Designing a minibinder for xanthine phosphoribosyltransferase

An aspartate near the N-terminus of xanthine phosphoribosyltransferase stands out as a charged residue in a largely nonpolar patch. That patch, on an enzyme from Actinomycetota, is the site for a 64-residue minibinder. Every structure and binding effect described here is a computational prediction, and none is a laboratory measurement.

Target sequence: MAVDIPAIVVAQARVEGNLVKVDDFLNHRVDPAIMRQTGIQIAALLEGESVDLILTAEASGIPPALATSFVTDIPCVYAKKYIGTAQRHSFGREVVSPTKGVEYRVEVARRQLRPGLRVAVVDDFLSGGRTAEALGEIVEEAGCELVKFIFVIEKTFTGGRERLEARSWDVDALVKIADISNGVITLA

Starting binder sequence: DIRIRYPIKMNSFKNLPGLSKMSPEERKKFMAFKARAMAAFKKGDDYVEVTQEEARLYAKASMN

The two are predicted to dock like this:
């Protein structure tokens, strides 16, 4: 029987308005027992996929990506986030919000992404999916195959899954939150 | 303070290795929660509303 990650998350999460806070165990402060179980279950979702590389973005995506690497022996690479402009030998995309314009640029050094790699993207949260979409575009521009996205927590009401699936990309999540309102978390 | 609408599945309470590690008080609370969740499932409900303590007990039950 697999450990129930959704129960672990909701037992320890805090809610502030419509935000789910996981900074006591998953982000900022990282609980190693919970993170190891997270890596085990992400690794199980990659069985049979023949993945060469795990891609994430700094900083909060690094713990679950590395936890997955420990279980699978697949190396991980994280995109760096930059503010402002500079020319680097990298693949990159600007992440743009409707209300704030360009928030940052995510970049992966070109030497880390060689044509023909099979890449899985692992991250902690799926909300609007804009950073994830940028990572998927980087993978494909580099001549790599995007195998799937795996998130620890998806907020299903934010449209991120739909954004990624519109690109014909596969998406999995360990925990799906369908609603957060009036002190009640609804899991899907 | 937080409440959770937790999905109920046919196998939600099958093979829970962590039950043996619960105190008598924890096991009593867990069995009350299980009875409530199973009654909801038999009525055709897709969810049971649980407390964070009930979620903690379920998490503990799922672990070795």
């Amino acid at each position: 029987m697999a450990v129930d990650i959704p129960a672990i998350v909701v037992a320890q999460a805090r809610v502030e308005g419509n935000l789910v806070k996981v900074d006591d165990f998953l982000n900022h402060r990282v609980d190693p027992a919970i993170m190891r179980q997270t890596g085990i279950q992400i690794a199980a979702l990659l069985e049979g996929e023949s993945v060469d590389l795990i891609l994430t973005a700094e900083a909060s995506g690094i713990p679950p990506a590395l936890a997955t690497s420990f279980v699978t022996d697949i190396p991980c690479v994280y995109a760096k986030k930059y503010i402002g402009t500079a020319q680097r030998h990298s693949f990159g995309r600007e992440v743009v919000s409707p209300t704030k314009g360009v928030e940052y640029r995510v970049e992966v050094a070109r030497r880390q992404l060689r044509p023909g790699l099979r890449v899985a993207v692992v991250d902690d949260f799926l909300s609007g999916g804009r950073t994830a979409e940028a990572l998927g575009e980087i993978v494909e521009e580099a001549g790599c195959e995007l195998v799937k996205f795996i998130f620890v927590i998806e907020k299903t009401f934010t449209g991120g899954r739909e954004r990624l699936e519109a690109r014909s990309w596969d998406v999995d999540a360990l925990v799906k939150i369908a609603d957060i309102s009036n002190g009640v978390i609804t899991l899907a | 303070d937080i409440r959770i609408r937790y999905p109920i599945k046919m196998n939600s309470f099958k093979n829970l290795p962590g039950l043996s590690k619960m105190s008598p008080e924890e096991r009593k609370k867990f069995m009350a929660f299980k009875a409530r969740a199973m009654a909801a499932f038999k009525k055709g409900d897709d969810y049971v509303e649980v407390t964070q303590e009930e979620a903690r007990l379920y998490a503990k039950a799922s672990m070795n």

The aspartate is the target's D4. It leads into a short helix carrying A7, I8, V10 and A11, and beside this lies a C-terminal strand running from V184 to L187. In the starting model, the binder's first strand pairs with that strand through backbone hydrogen bonds, while its third helix rests on the target's N-terminal segment. Each candidate makes its substitutions in the working design, the best binder so far, and is compared with it.

1. S62Y changes a serine in the binder's third helix that sits against the target's V3 and D4 and hydrogen bonds to the D4 backbone. Carrying S62Y, the binder is predicted to attach less firmly. The tyrosine still touches D4, but the hydrogen bond and the V3 contact are gone. Its ring probably holds the hydroxyl too far out to reach the backbone as serine does.

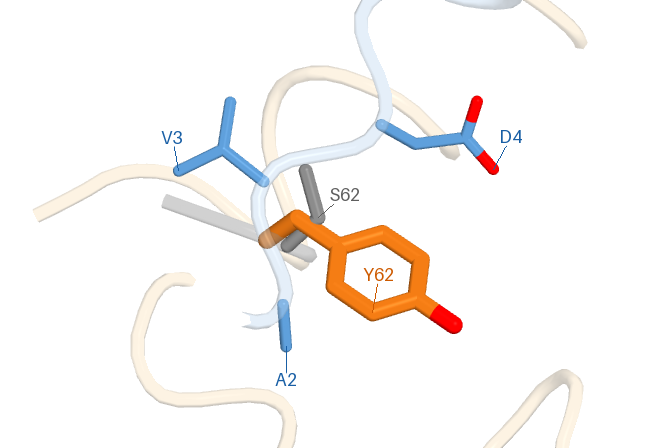
S62Y beside the target's A2, V3 and D4, with the old side chain in gray, the new one in orange and target residues in blue. In every panel, a dashed line is a polar contact in that particular model; a bond that most other predictions lack is treated as absent in the text.

2. E49R reverses the charge of a residue on the binder's second strand that only grazes the target's V184. Relative to the working design, predicted binding deteriorates sharply. No reliable bound arrangement emerges, and the glutamate's marginal contact does not explain so large an effect.

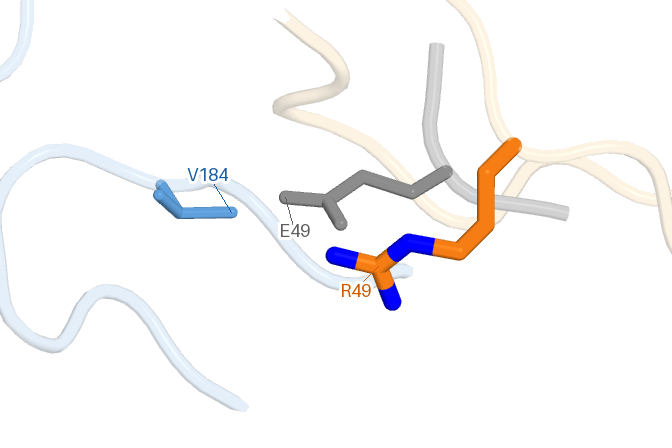
E49R and the target's V184.

3. S62T adds a methyl group to the serine that meets the target's V3 and D4. With S62T, computed binding comes out stronger, and this candidate becomes the working design. Threonine keeps both contacts and the hydrogen bond to the D4 backbone. The likely benefit is a little more nonpolar surface near V3, with the hydroxyl still close to the main chain.

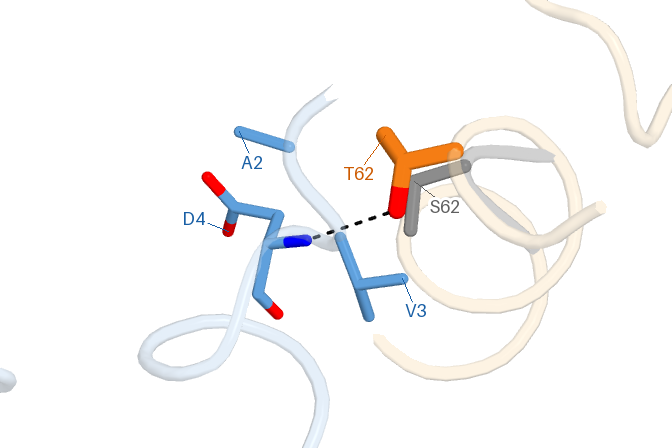
S62T with the target's A2, V3 and D4.

4. I4V/A55M shortens a first-strand side chain lying against the target's V10 and L187 and lengthens a third-helix one resting on A11. Carrying this pair, the binder is expected to hold the target less tightly. Valine keeps the isoleucine's partners, and methionine reaches the target's A7 and V10 as well as A11. The binder's Y58 gains a contact with A7, but its Y6 loses one, and its T62 leaves the target's V3. The methionine may be nudging the helix out of place, or the valine may fill its space less well; the two effects cannot be separated.

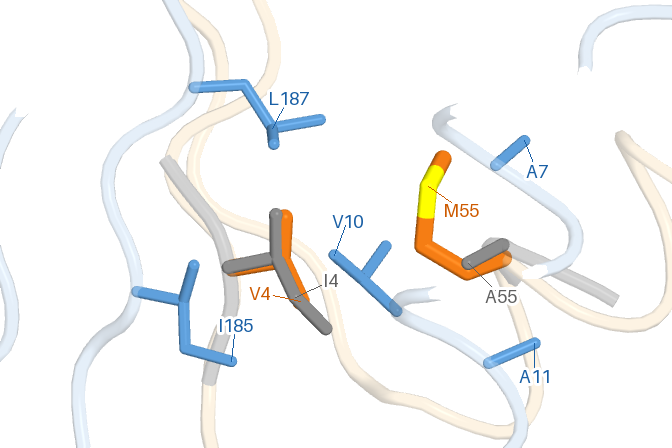
I4V/A55M among the target's A7, V10, A11, I185 and L187.

5. R3N replaces a first-strand arginine whose backbone hydrogen bonds to the target's G183 and I185. Against the working design, modelled binding declines. Asparagine makes the same backbone bonds, so the contacts do not account for the difference. The lost positive charge could matter, as could asparagine's weaker preference for strands.

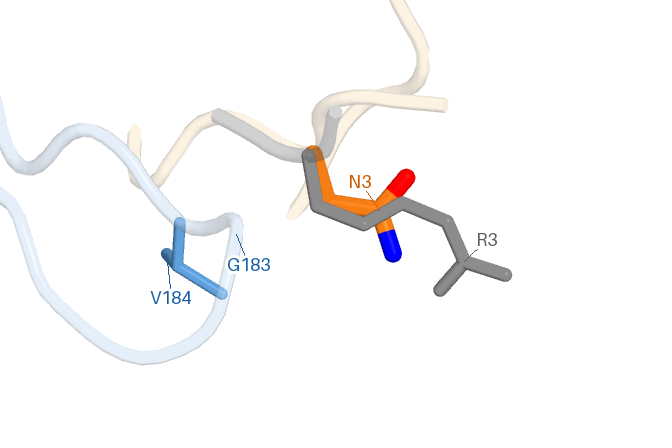
R3N next to the target's G183 and V184.

6. E49I puts a nonpolar, branched side chain in place of the glutamate at the fringe of the target's V184. Predicted binding comes out about equal, and the working design stays as it is. Isoleucine makes no lasting contact with the target. The binder's R5 loses its contact with V184 and a hydrogen bond to T186, and its Y47 slips off T186, all at little apparent cost. Since the glutamate is dispensable, the trouble with E49R seems to come from what arginine introduces.

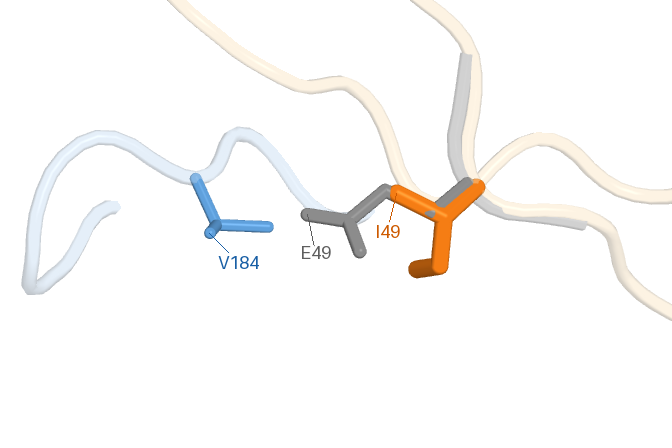
E49I and the target's V184.

7. R3K swaps one long, positive side chain for another where the binder's backbone pairs with the target's G183 and I185. Carrying R3K, the binder is predicted to attach with much the same firmness, and the substitution is not kept. The backbone bonds remain. Lysine shares the charge and reach that asparagine lacks, which suggests that one or both are useful here.

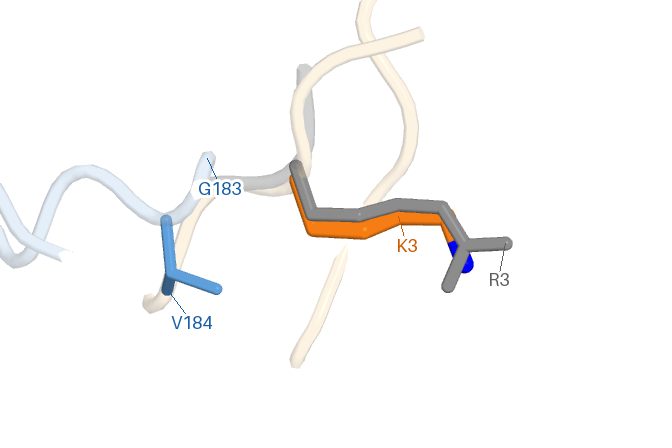
R3K next to the target's G183 and V184.

8. A59S/M63E makes two binder positions more polar: an alanine lying on the target's A7 and I8, and a methionine just past the third helix that touches V3. Relative to the working design, computed binding worsens. Both new residues keep the old partners, but they now present a hydroxyl and a carboxylate to hydrocarbon. Shielding such groups from water without giving them hydrogen bonds is usually costly, and either could be responsible.

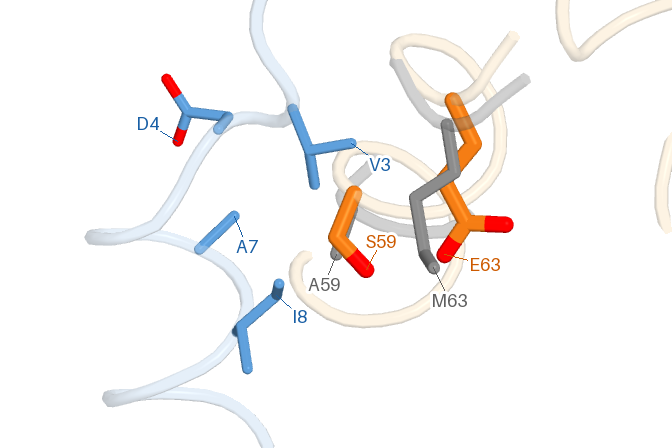
A59S/M63E with the target's V3, D4, A7 and I8.

9. P17D/Y58H alters a first-helix proline that just brushes the target's M1 and a third-helix tyrosine that leans on D4. With both in place, predicted binding comes out weaker. The aspartate remains at the edge of M1, while the histidine touches D4 and A7. The binder's P7 and M63 pick up the target's A188 and I8, respectively, but its Y6 loses both the hydrogen bond to D4 and the contact with A7, and its R5 loses the bond to T186. Disturbing Y6 is a plausible cause, though neither substitution can be singled out.

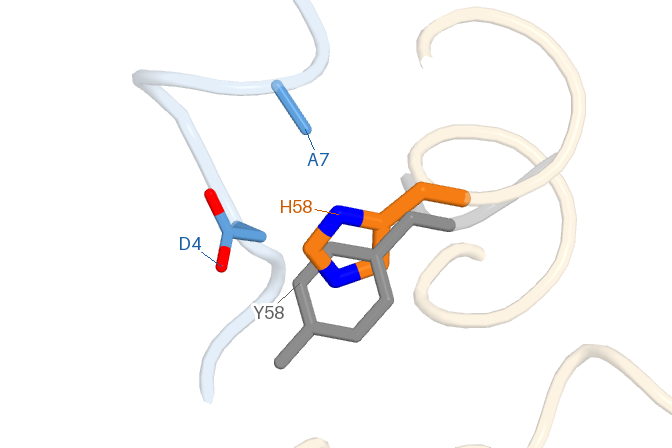
Y58H with the target's D4 and A7.

10. I4V/R5D changes neighbours in the binder's first strand. I4 nestles against the target's V10 and L187, while R5 lies over V184 and T186, hydrogen bonds to T186 and pairs its backbone with I185 and L187. Carrying these substitutions, the binder is expected to attach far less firmly. The model no longer places it on the target with any confidence. I4V was compatible with a bound structure in candidate 4, so suspicion falls on R5D, a short, negative, poor strand former in the middle of the pairing. It is not tested alone, however.

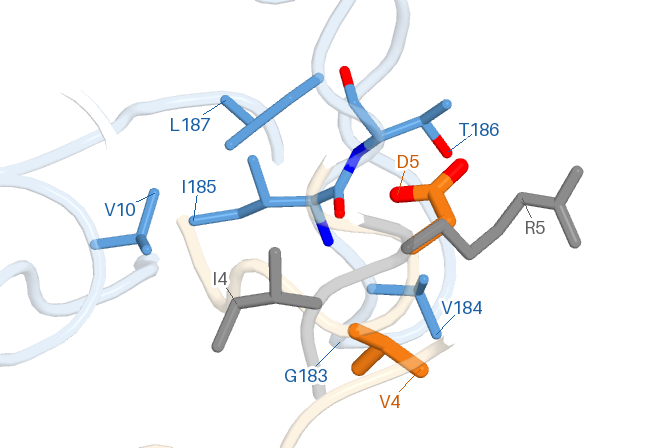
I4V/R5D laid onto the working design's pose, with the target's V10 and its G183 to L187 stretch.

11. Q52I replaces a third-helix glutamine that touches the target's A11 and hydrogen bonds to the backbone of V10, A11 and A13. Compared with the working design, modelled binding falls steeply, and no dependable pose is found. The last turn of a helix leaves backbone groups without their usual partners, and glutamine's amide is well suited to capping them. Isoleucine cannot make those bonds, which probably removes an anchor.

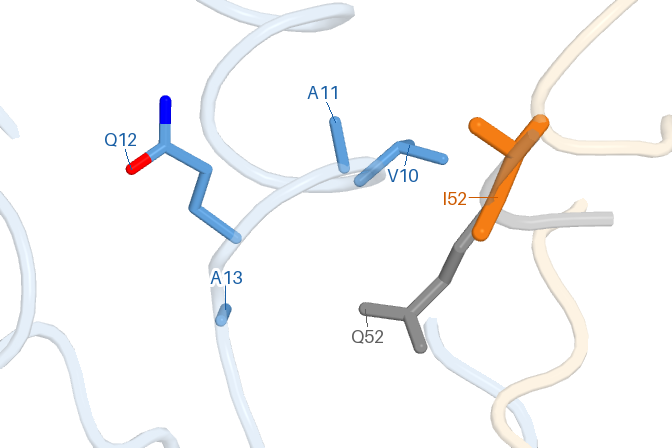
Q52I facing the target's V10, A11, Q12 and A13.

12. M10E places a negative charge in a binder loop where the methionine has no persistent contact with the target. With M10E, predicted binding is about level with the working design, which stays unchanged. The glutamate makes no lasting contact either, as fits a position away from the interface.

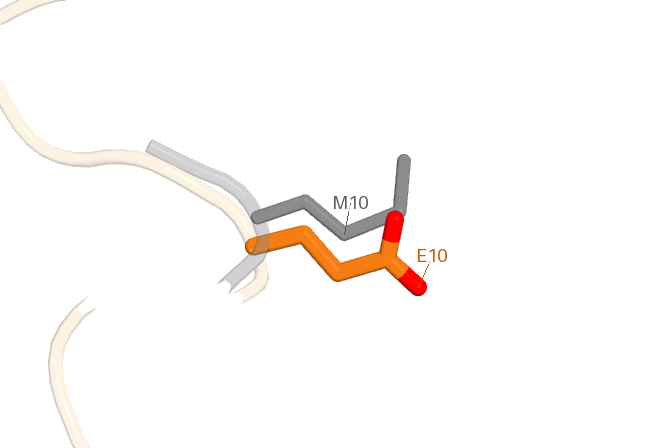
M10E, with no target residue near enough to be drawn.

13. R3H puts a ring at the position whose backbone bonds to the target's G183 and I185. Carrying R3H, the binder is predicted to grip less firmly. The backbone bonds survive, and the binder's I2 even gains a contact with the target's R14. Histidine, like asparagine, is shorter than arginine or lysine and mostly uncharged. All the variants here therefore fit a preference for a long, positive side chain, although the contacts show no partner for that charge.

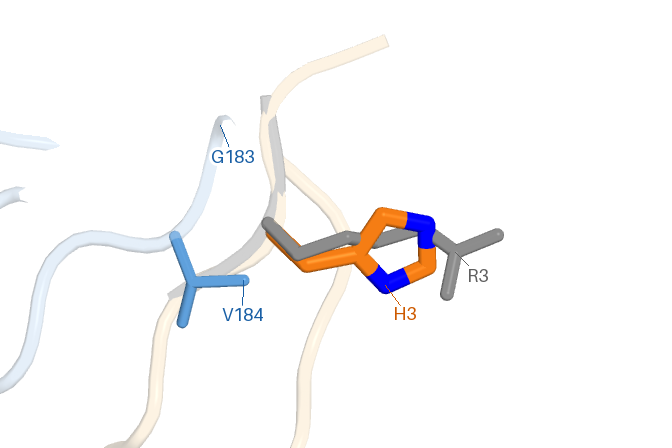
R3H next to the target's G183 and V184.

14. Y47R replaces a second-strand tyrosine that rests on the target's T186 and hydrogen bonds to the L187 backbone. Relative to the working design, computed binding persists essentially unchanged, and the tyrosine stays. Arginine reproduces both interactions, so an aromatic ring appears unnecessary. Elsewhere, the binder's Y6 gains a contact with the target's P6, and its R5 loses the hydrogen bond to T186.

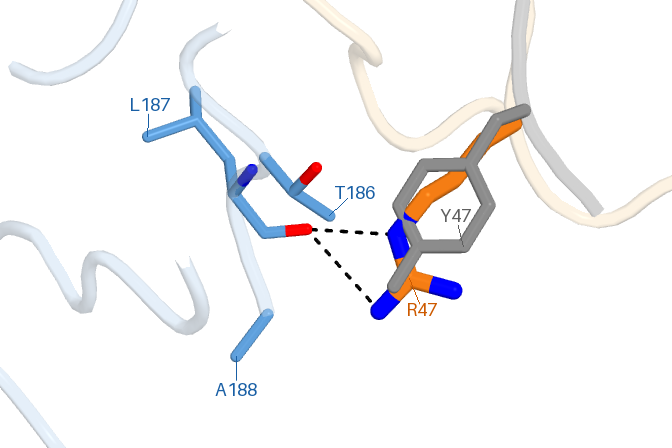
Y47R with the target's T186, L187 and A188.

15. T62H exchanges the threonine that touches the target's V3 and D4 and bonds to the D4 backbone. With T62H, modelled binding comes out weaker. Histidine gives up all of these interactions and only skims the target's A2, while the binder's M63 also loses hold of V3. Together with the tyrosine result, this suggests that the spot suits a small hydroxyl-bearing residue better than a ring.

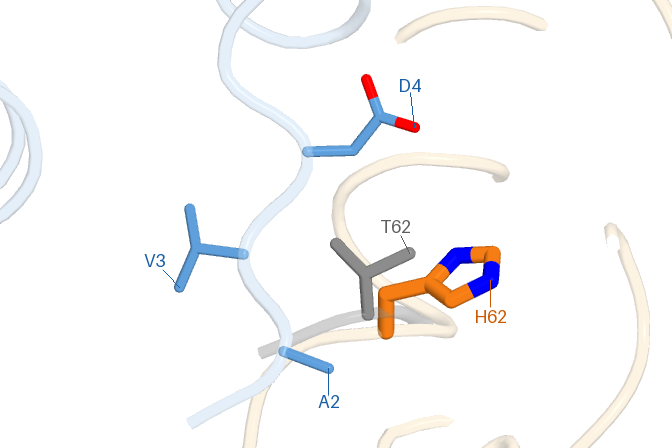
T62H with the target's A2, V3 and D4.

16. A59S, now on its own, adds a hydroxyl to the alanine facing the target's A7 and I8. Carrying A59S, the binder is expected to attach less tightly. Serine touches the same residues and gains no hydrogen bond to the target, so a polar group on this nonpolar surface is the likely penalty. This substitution could explain the decline in candidate 8, leaving the effect of M63E unknown.

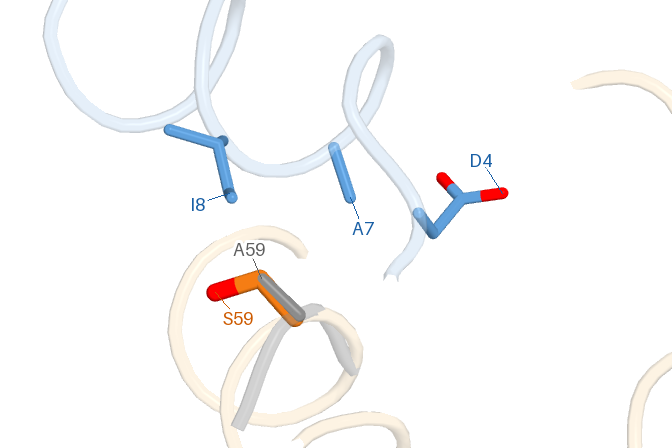
A59S with the target's D4, A7 and I8.

17. M10E/Y47H combines a change in the loop away from the target with one at the tyrosine that lies on T186 and bonds to the L187 backbone. Relative to the working design, predicted binding improves, and both substitutions are carried forward. The glutamate still makes no lasting contact. Histidine keeps the bond to L187 but no longer rests on T186, and the binder's R5 loses its hydrogen bond to T186. Because M10E alone was neutral, Y47H is the likelier source of the gain, by itself or in combination. The compact ring may make its bond in a better geometry, but the contacts do not show why it helps.

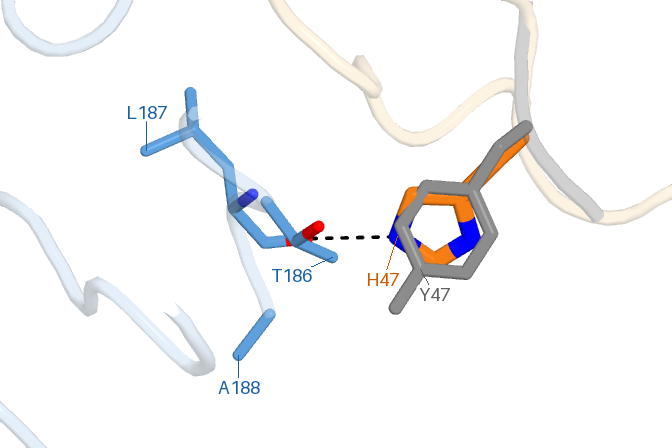
Y47H with the target's T186, L187 and A188.

18. E49I is tried on the updated working design, where the glutamate has no regular contact with the target. With E49I, computed binding again comes out about equal, and the substitution is not adopted. Isoleucine also stays clear of the target, consistent with this position contributing little directly.

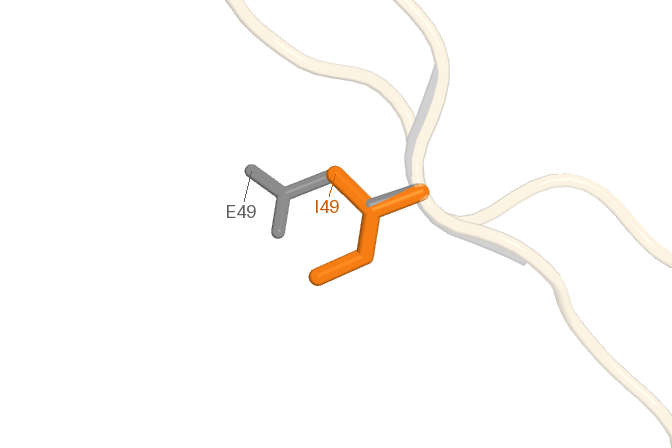
E49I, with no target residue close enough to be shown.

The best design overall is candidate 17, which differs from the start by M10E/Y47H/S62T. It is predicted to bind better than the starting design, and its interface is modelled with confidence.

Final binder sequence: DIRIRYPIKENSFKNLPGLSKMSPEERKKFMAFKARAMAAFKKGDDHVEVTQEEARLYAKATMN

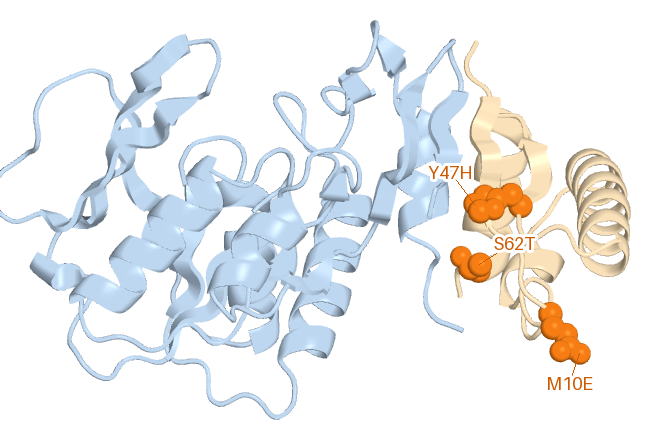
The whole final complex, with the target in pale blue, the binder in pale orange and the side chains that differ from the start as orange spheres.

Along the target's C-terminal strand, the predictions favor a binder strand whose positions 3 and 5 pair with the backbone of G183, I185 and L187. Position 3 does best with arginine or lysine, and less well with asparagine or histidine. The binder's R5 and I4 are worth keeping, though the evidence comes only from paired substitutions. Its I2, I4, Y6 and P7 cover the nonpolar surface formed by the target's A7, V10, V15, I185 and L187, and Y6 also hydrogen bonds to D4. Every tested residue at binder position 47 bonds to the L187 backbone, with histidine, alongside M10E, faring best.

Along the target's N-terminal segment, the predictions favor glutamine at binder position 52 to cap the helix, alanine at 59 against A7 and I8, and a small hydroxyl-bearing residue at 62, preferably threonine, to bond to the D4 backbone. More tentatively, they support keeping the binder's A55 and Y58. They argue against rings at 62 and serine at 59, and most strongly against isoleucine at 52, arginine at 49 and the I4V/R5D pair.